# Mutating a nanobody against the toxin RelE

The starting design is a 113-residue nanobody (VHH) set against the addiction module toxin RelE from Eggerthellaceae.

Target sequence: MSAGNQRFKVRFFNAAAARDYQSLDGSMKKLVDVGLAKLRVRADEIGKPLGGSLASCKELKYRNAGIRVVFRIVDDVVEILEVVEIVAIGRRDKGEVFSKAERRLERGED

Starting design: QVQLQESGGGLVQAGGSLRLSCAASGNDFSSYTMGWYRQAPGKEREFVAAIDWSGRTHYADSVKGRFTISRDNAKNTVYLQMNSLKPEDTAVYYCASDFGLYWGQGTQVTVSS

Predicted complex (target, then binder):
């Protein structure tokens, strides 16, 4: 009998990603918390792959709350790279730039 | 399934200190990102501090320099040392694993002026 263990270890990629999370207003943080908790178990099954310089990353999208979470999976580790609150600009552009995540990947964990 | 139990709350004067503990039962404690959250009456629960399995820590701006999170993997326990307490720190403090995958029952901290 095999116990298929698909559990992940979840962390912030760096201090800047943690500050993104801390800056969320309380109701939005509650919604994000539910999503982050799911990453512990299902990171490989949820989220949409990103492309380009972020091809190693996926996003969780909370369209009604206007929030996106960028994360990547390396082996059994999930790293949260960016939490973005999408300010209403009338129309949300597809493939909106995740420049913070790109910059953080370039600089590394510190 | 993980069970979390906080302890160490109480009444303390402003400027005082308390140390909270959170004992975890179950497997895999050493792989969790552990955190402390707090909720004051009529307010939404807010992030206080987190510590991952490698010992990296993160703090809310309102507690930086005053609170210290630590963990003891041999005892399956996470701690929150709270110094220089202010009346604004009054809340129920919750221990959580992995951003709220599991929650403790909470422990009351009351800071009197």
């Amino acid at each position: 009998m095999s116990a298929g263990n698909q559990r992940f270890k979840v962390r912030f990629f760096n201090a800047a990603a943690a500050r993104d999370y801390q800056s969320l207003d309380g109701s939005m943080k509650k919604l994000v918390d539910v999503g982050l908790a799911k990453l512990r178990v299902r990171a490989d099954e949820i989220g949409k792959p990103l492309g380009g310089s972020l091809a190693s990353c996926k996003e969780l999208k909370y369209r009604n709350a206007g929030i996106r979470v960028v994360f990547r999976i390396v082996d059994d580790v999930v790293e949260i790279l960016e939490v973005v609150e999408i300010v209403a600009i009338g129309r949300r552009d597809k493939g909106e730039v995740f420049s913070k995540a790109e910059r953080r990947l370039e600089r590394g964990e510190d | 399934q993980v069970q979390l139990q906080e302890s160490g709350g109480g009444l303390v004067q402003a400027g005082g200190s308390l140390r909270l503990s959170c004992a975890a039962s179950g497997n895999d404690f050493s792989s969790y990102t552990m955190g402390w959250y707090r909720q004051a009456p009529g307010k939404e629960r807010e992030f206080v501090a987190a510590i991952d399995w490698s010992g990296r820590t993160h703090y809310a701006d309102s507690v930086k320099g005053r609170f210290t999170i630590s963990r003891d993997n041999a005892k399956n326990t996470v701690y929150l040392q709270m110094n220089s307490l202010k009346p604004e720190d009054t809340a129920v403090y919750y221990c959580a694993s992995d951003f709220g995958l599991y929650w403790g029952q909470g422990t009351q901290v009351t800071v009197s002026s």

Its CDR2 lies along the target strand K9–F12, CDR1 and CDR3 meet target R40, and CDR3 also covers target F12, L36 and A37. Framework residues rest on target Y21 and Q22.

Numbering is sequential along each chain, and residues are the binder's unless marked as the target's. All structures and outcomes here are model predictions, with no experimental test behind them.

## 1. Y32W+T33W+W53F+H58F

Y32 rests on target R40, and T33 hydrogen-bonds to the target V10 backbone. W53 covers target K9–R11 and V77, and H58 meets target F12 and A18.

The set is predicted to boost binding and becomes the working design. The pose shifts: W33 packs against target F12, F58 against target A15 and A18, and F53 keeps its predecessor's partners. W32 only grazes the target. Added nonpolar contact may explain the gain, though no mutation is isolated.

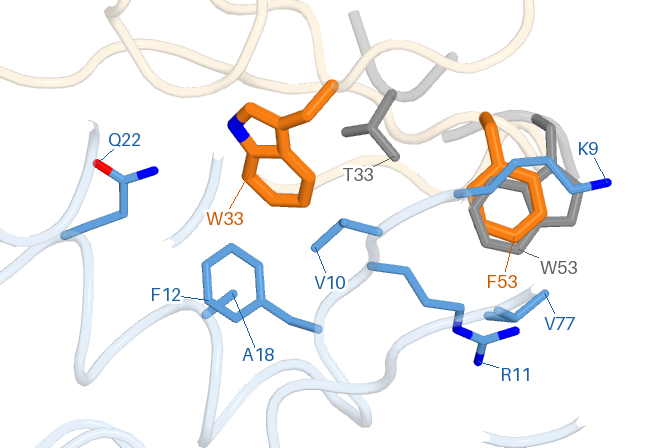
W53F and T33W near target K9–F12 and V77, with old side chains gray, new ones orange and target residues blue. The close-ups each come from a single predicted structure, whose polar contacts are dashed; the discussion ignores those that don't recur across predictions.

## 2. F53Y+S54D+F58E+F99L

F53 covers the target strand, S54 brushes target R11, and F58 rests on target A15 and A18. F99 contacts target V10, F12, Y21 and L36.

This candidate is predicted to diminish binding sharply, and the model cannot place it reliably. A charged glutamate probably suits the alanine surface poorly.

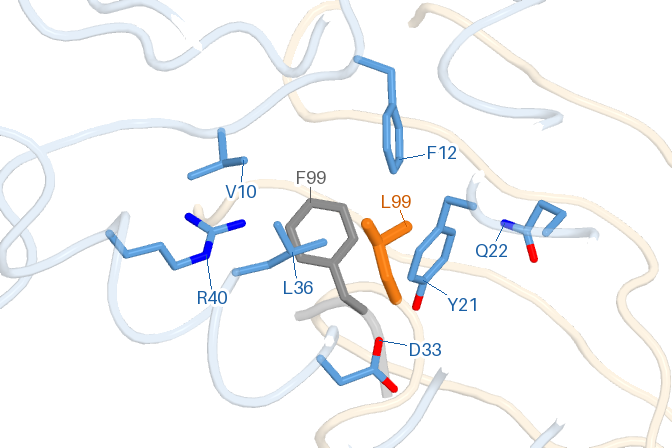
F99L, overlaid on the earlier pose, near target F12, Y21 and L36.

## 3. S31R+D52M+F53W+G100Y

S31 hydrogen-bonds to target Q6 and R40, D52 and F53 lie against target R11, and G100 grazes target D33.

Predicted binding drops steeply, with no dependable pose. Adding arginine and removing aspartate plausibly conflicts with the target's positively charged K9, R11 and R40.

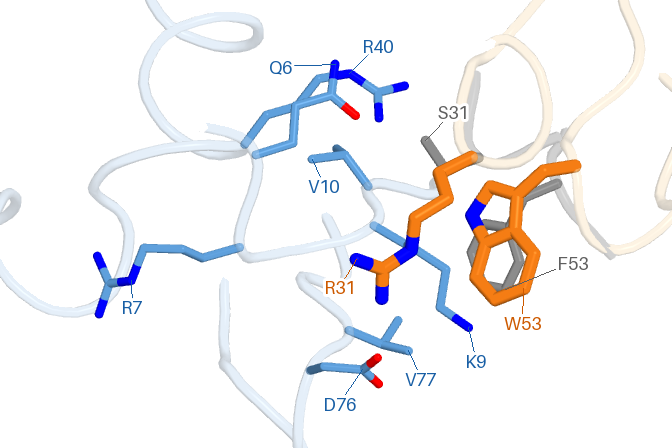
F53W and S31R, overlaid on the earlier pose, near target K9, R40 and V77.

## 4. S31T+D52K+R56P+G100P

S31 bonds to target R40, D52 touches target R11, and G100 skims target D33. R56 hydrogen-bonds to the backbone of target F12 and F13.

The mutations are predicted to diminish binding greatly, leaving the placement uncertain. Lysine may repel target R11, and proline cannot supply arginine's hydrogen bonds.

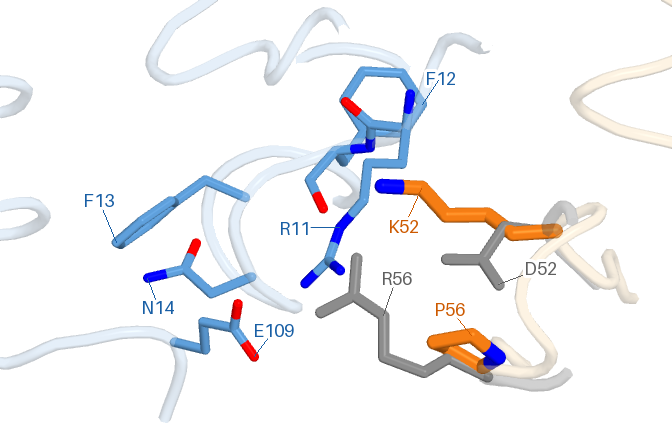
R56P and D52K, overlaid on the earlier pose, near target R11–F13.

## 5. S31R+F53L+R56H+F58I

S31 sits by target K9 and R40, F53 and R56 line the target strand, and F58 meets target A15 and A18.

A large loss of binding is predicted, and no clear pose emerges. Histidine may be too short to reach the target backbone, and both phenylalanines give way to smaller side chains.

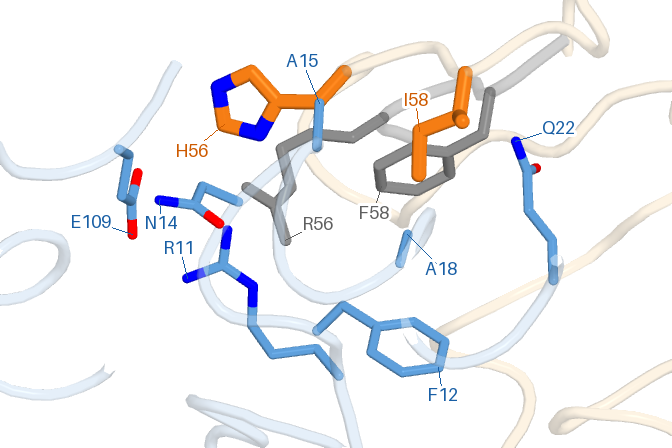
R56H and F58I near target R11, F12, A15 and A18.

## 6. S31L+W33T+F53W+D98F

S31 hydrogen-bonds to target R40, with which D98 forms a salt bridge. W33 touches target F12, and F53 reaches target V77.

Binding is predicted to diminish markedly, without a trustworthy pose. T33 and W53 both occur in the starting design, so suspicion falls more on removing the polar partners of target R40 together.

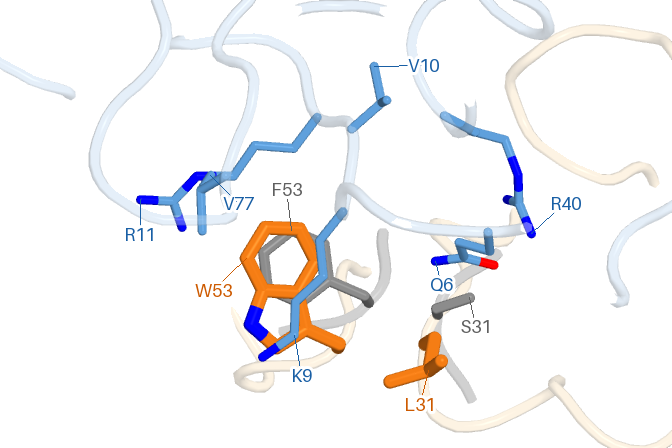
F53W and S31L near target K9, R11, R40 and V77.

## 7. D52S+R56F+F58L+L101H

D52 and R56 flank target R11, F58 lies on target A15 and A18, and L101 brushes target A37.

The model predicts much weaker binding and settles on no pose. Losing both the negative charge and arginine's hydrogen bonds may loosen CDR2 from the strand.

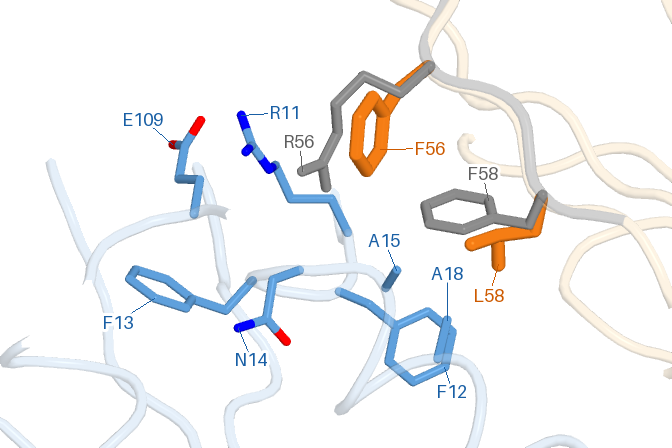
R56F and F58L, overlaid on the earlier pose, near target R11–A15 and A18.

## 8. W32Q+W33L+D52K+F99W

W32 lightly touches target Q6 and R40, W33 and F99 share target F12, and D52 adjoins target R11.

This combination is predicted to diminish binding severely, and its position is unresolved. Lysine again faces a positive charge, while W99 may crowd the hydrophobic patch.

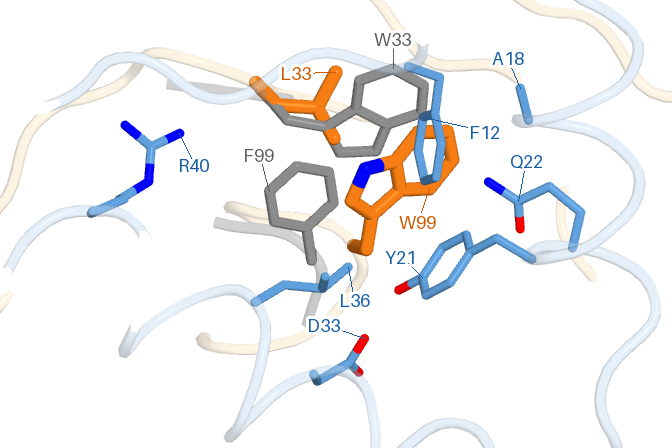
F99W and W33L, overlaid on the earlier pose, near target F12, Y21 and L36.

## 9. S31T+F53L+S54G+R56G

S31 contacts target Q6, K9 and R40. F53, S54 and R56 gather around target R11, S54 only loosely.

Predicted binding falls far below the working design's, with no reliable pose. The glycines remove side chains and probably make CDR2 more flexible.

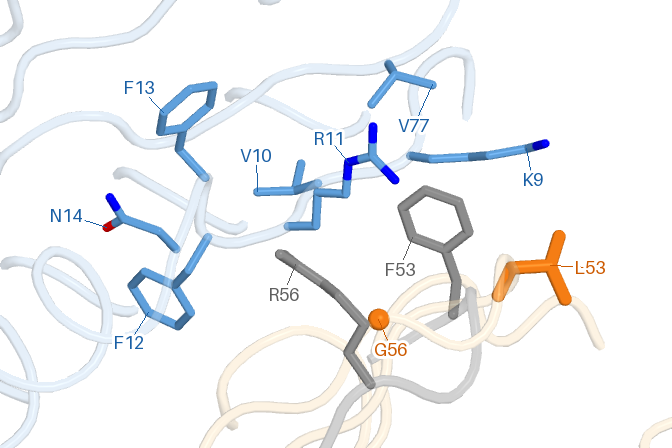
F53L and R56G near target K9–F13 and V77.

## 10. N27E+D28A+F99M+G100T

N27 has no persistent target contact, and D28 rests on target Q6. F99 contacts target V10, F12, Y21 and L36, and G100 grazes target D33.

The candidate is predicted to diminish binding. T100 gains hydrogen bonds to target D33, but M99 loses target V10 and the backbone bond to target Y21, and A28 leaves target Q6. The S31 backbone bond to target R40 and the Y37 bond to target K29 also disappear. These losses apparently outweigh the gain.

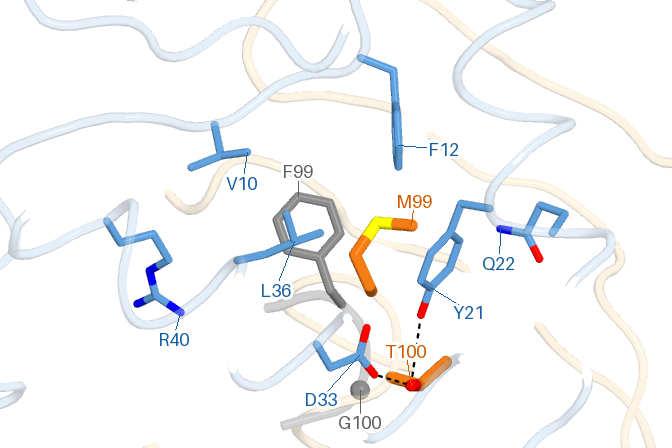
F99M and G100T near target F12, Y21, D33 and L36.

## 11. N27L+W33T+D98L+F99P

N27 makes no lasting contact, W33 packs against target F12, and D98 pairs with target R40. F99 occupies the patch around target F12 and Y21.

These mutations are predicted to boost binding strongly, giving a new working design. L98 takes over target F12 and Y21, while P99 lies against target D33, L36, A37 and R40. T33 recovers its bond to the target V10 backbone, and D52 and R56 regain salt bridges to target R11 and E109, respectively. L27 stays off the interface.

A closer nonpolar fit of CDR3 probably repays the lost D98 salt bridge, although the individual contributions cannot be separated.

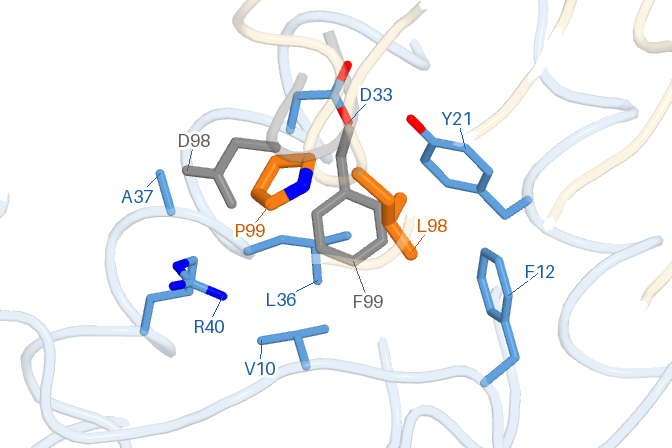
F99P and D98L near target F12, Y21, L36, A37 and R40.

## 12. S31T+L98A+P99D+G100S

S31 bonds to target R40, L98 covers target F12 and Y21, and P99 lies along the target D33–R40 helix. The G100 backbone hydrogen-bonds to target D33.

A steep decline in binding is predicted, with the pose in doubt. Alanine likely leaves the aromatic patch unfilled, and aspartate may repel target D33.

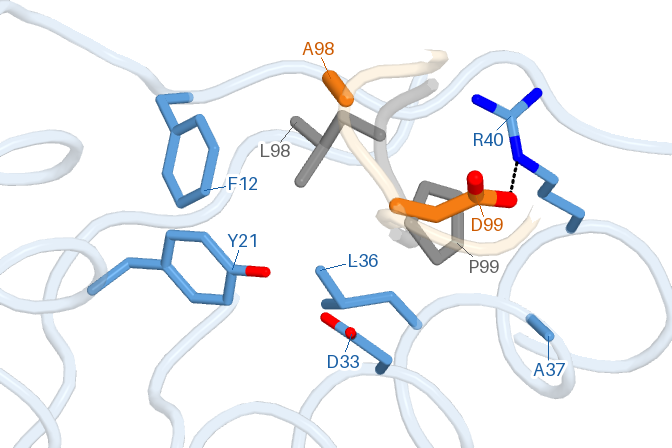
P99D and L98A near target F12, Y21, D33 and L36.

## 13. W32L+T33V+D52E+L101P

W32 packs against target R40, T33 bonds to the target V10 backbone, D52 forms a salt bridge with target R11, and L101 touches target A37.

The changes are predicted to diminish binding greatly. L32 keeps target R40, but V33, lacking a hydroxyl, merely brushes target V10. E52 trades the salt bridge for a bond to the target F12 backbone, P101 loses steady contact, and Y37 releases target Q22. Precise polar geometry seems to matter beyond similar size or charge.

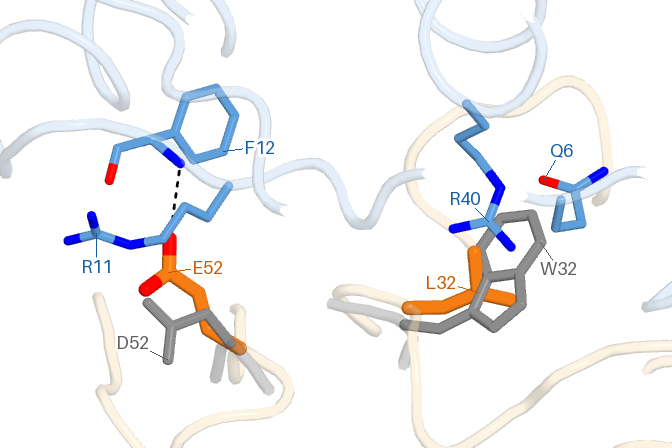
D52E and W32L near target R11, F12 and R40.

## 14. D52F+R56I+L98T+G100L

D52 pairs with target R11, and R56 with target E109 and the target F13 backbone. L98 covers target F12 and Y21, and G100 bonds to target D33.

Binding is predicted to weaken drastically, and no convincing pose is found. The nonpolar CDR2 replacements cannot form salt bridges, and threonine probably covers the aromatic patch less well.

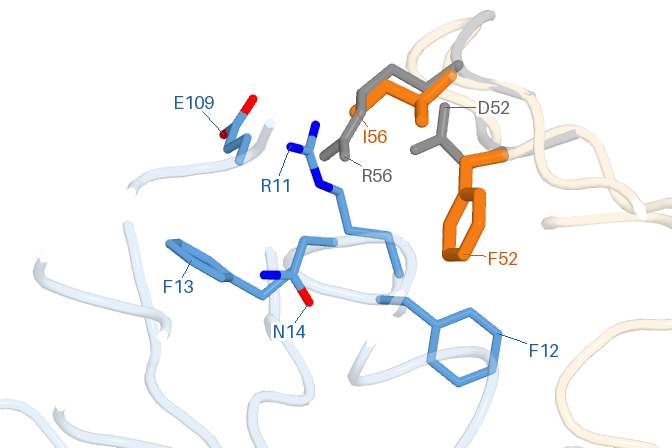
R56I and D52F, overlaid on the earlier pose, near target R11, F13 and E109.

## 15. T33K+F53T+S54L+R56I

T33, S54 and R56 hydrogen-bond to target V10, R11 and F13, respectively. F53 covers target K9, R11 and V77.

This set is predicted to diminish binding heavily and yields no stable placement. It likely disrupts polar bonds and packing along the strand at once.

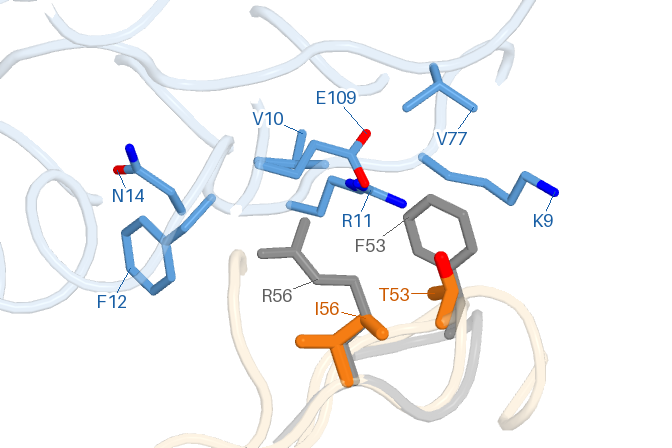
R56I and F53T, overlaid on the earlier pose, near target K9, R11, V77 and E109.

## 16. W32Y+F53W+R56G+P99L

W32 rests on target R40, F53 on the target strand, and P99 on the target D33–R40 helix. R56 links target F13 and E109.

Much weaker binding is predicted, with no credible pose. Y32 and W53 restore starting residues, so losing R56's bonds or P99's rigidity is the likelier cause.

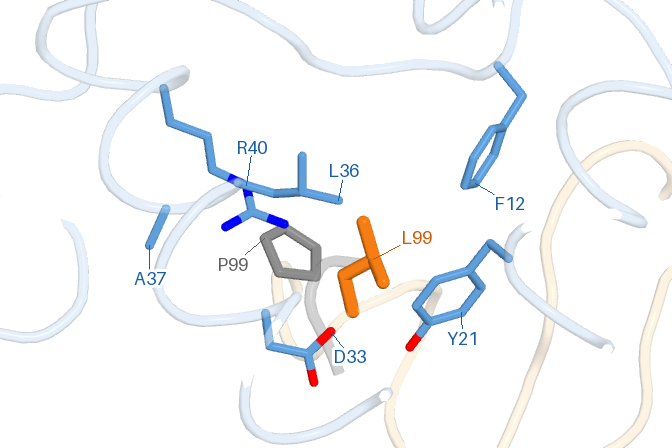
P99L near target D33, L36, A37 and R40.

## The final design

Candidate 11 is the best overall, with far stronger predicted binding than the start and a moderately confident modelled interface. It carries N27L+Y32W+W53F+H58F+D98L+F99P.

Final design: QVQLQESGGGLVQAGGSLRLSCAASGLDFSSWTMGWYRQAPGKEREFVAAIDFSGRTFYADSVKGRFTISRDNAKNTVYLQMNSLKPEDTAVYYCASLPGLYWGQGTQVTVSS

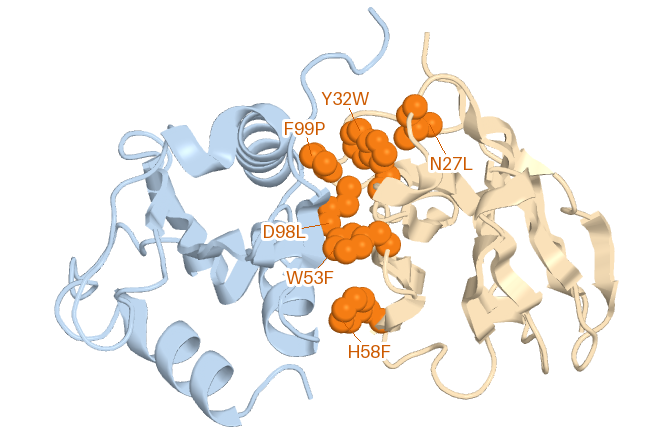
The whole final complex, with the target pale blue, the binder pale orange and side chains differing from the start as orange spheres.

## What the target wants

Because mutations come in groups, these preferences are inferences. Along the target strand, the predictions favor specific polar partners: T33 for the target V10 backbone, D52 and S54 for target R11, and R56 for target E109 and the target F13 backbone. Small, polar S31 bonds to target R40.

Around these, they favor nonpolar packing: aromatics at 32, 53 and 58, leucine at 98 against target F12 and Y21, and proline at 99 against the helix carrying target L36 and A37. G100 and L101 complete that helix contact.

They disfavor added positive charge near target K9, R11 and R40, negative charge at 58 or 99, and shrinking L98. Every candidate that replaces S31, D52 or R56 is predicted to bind much more weakly, so these are best retained.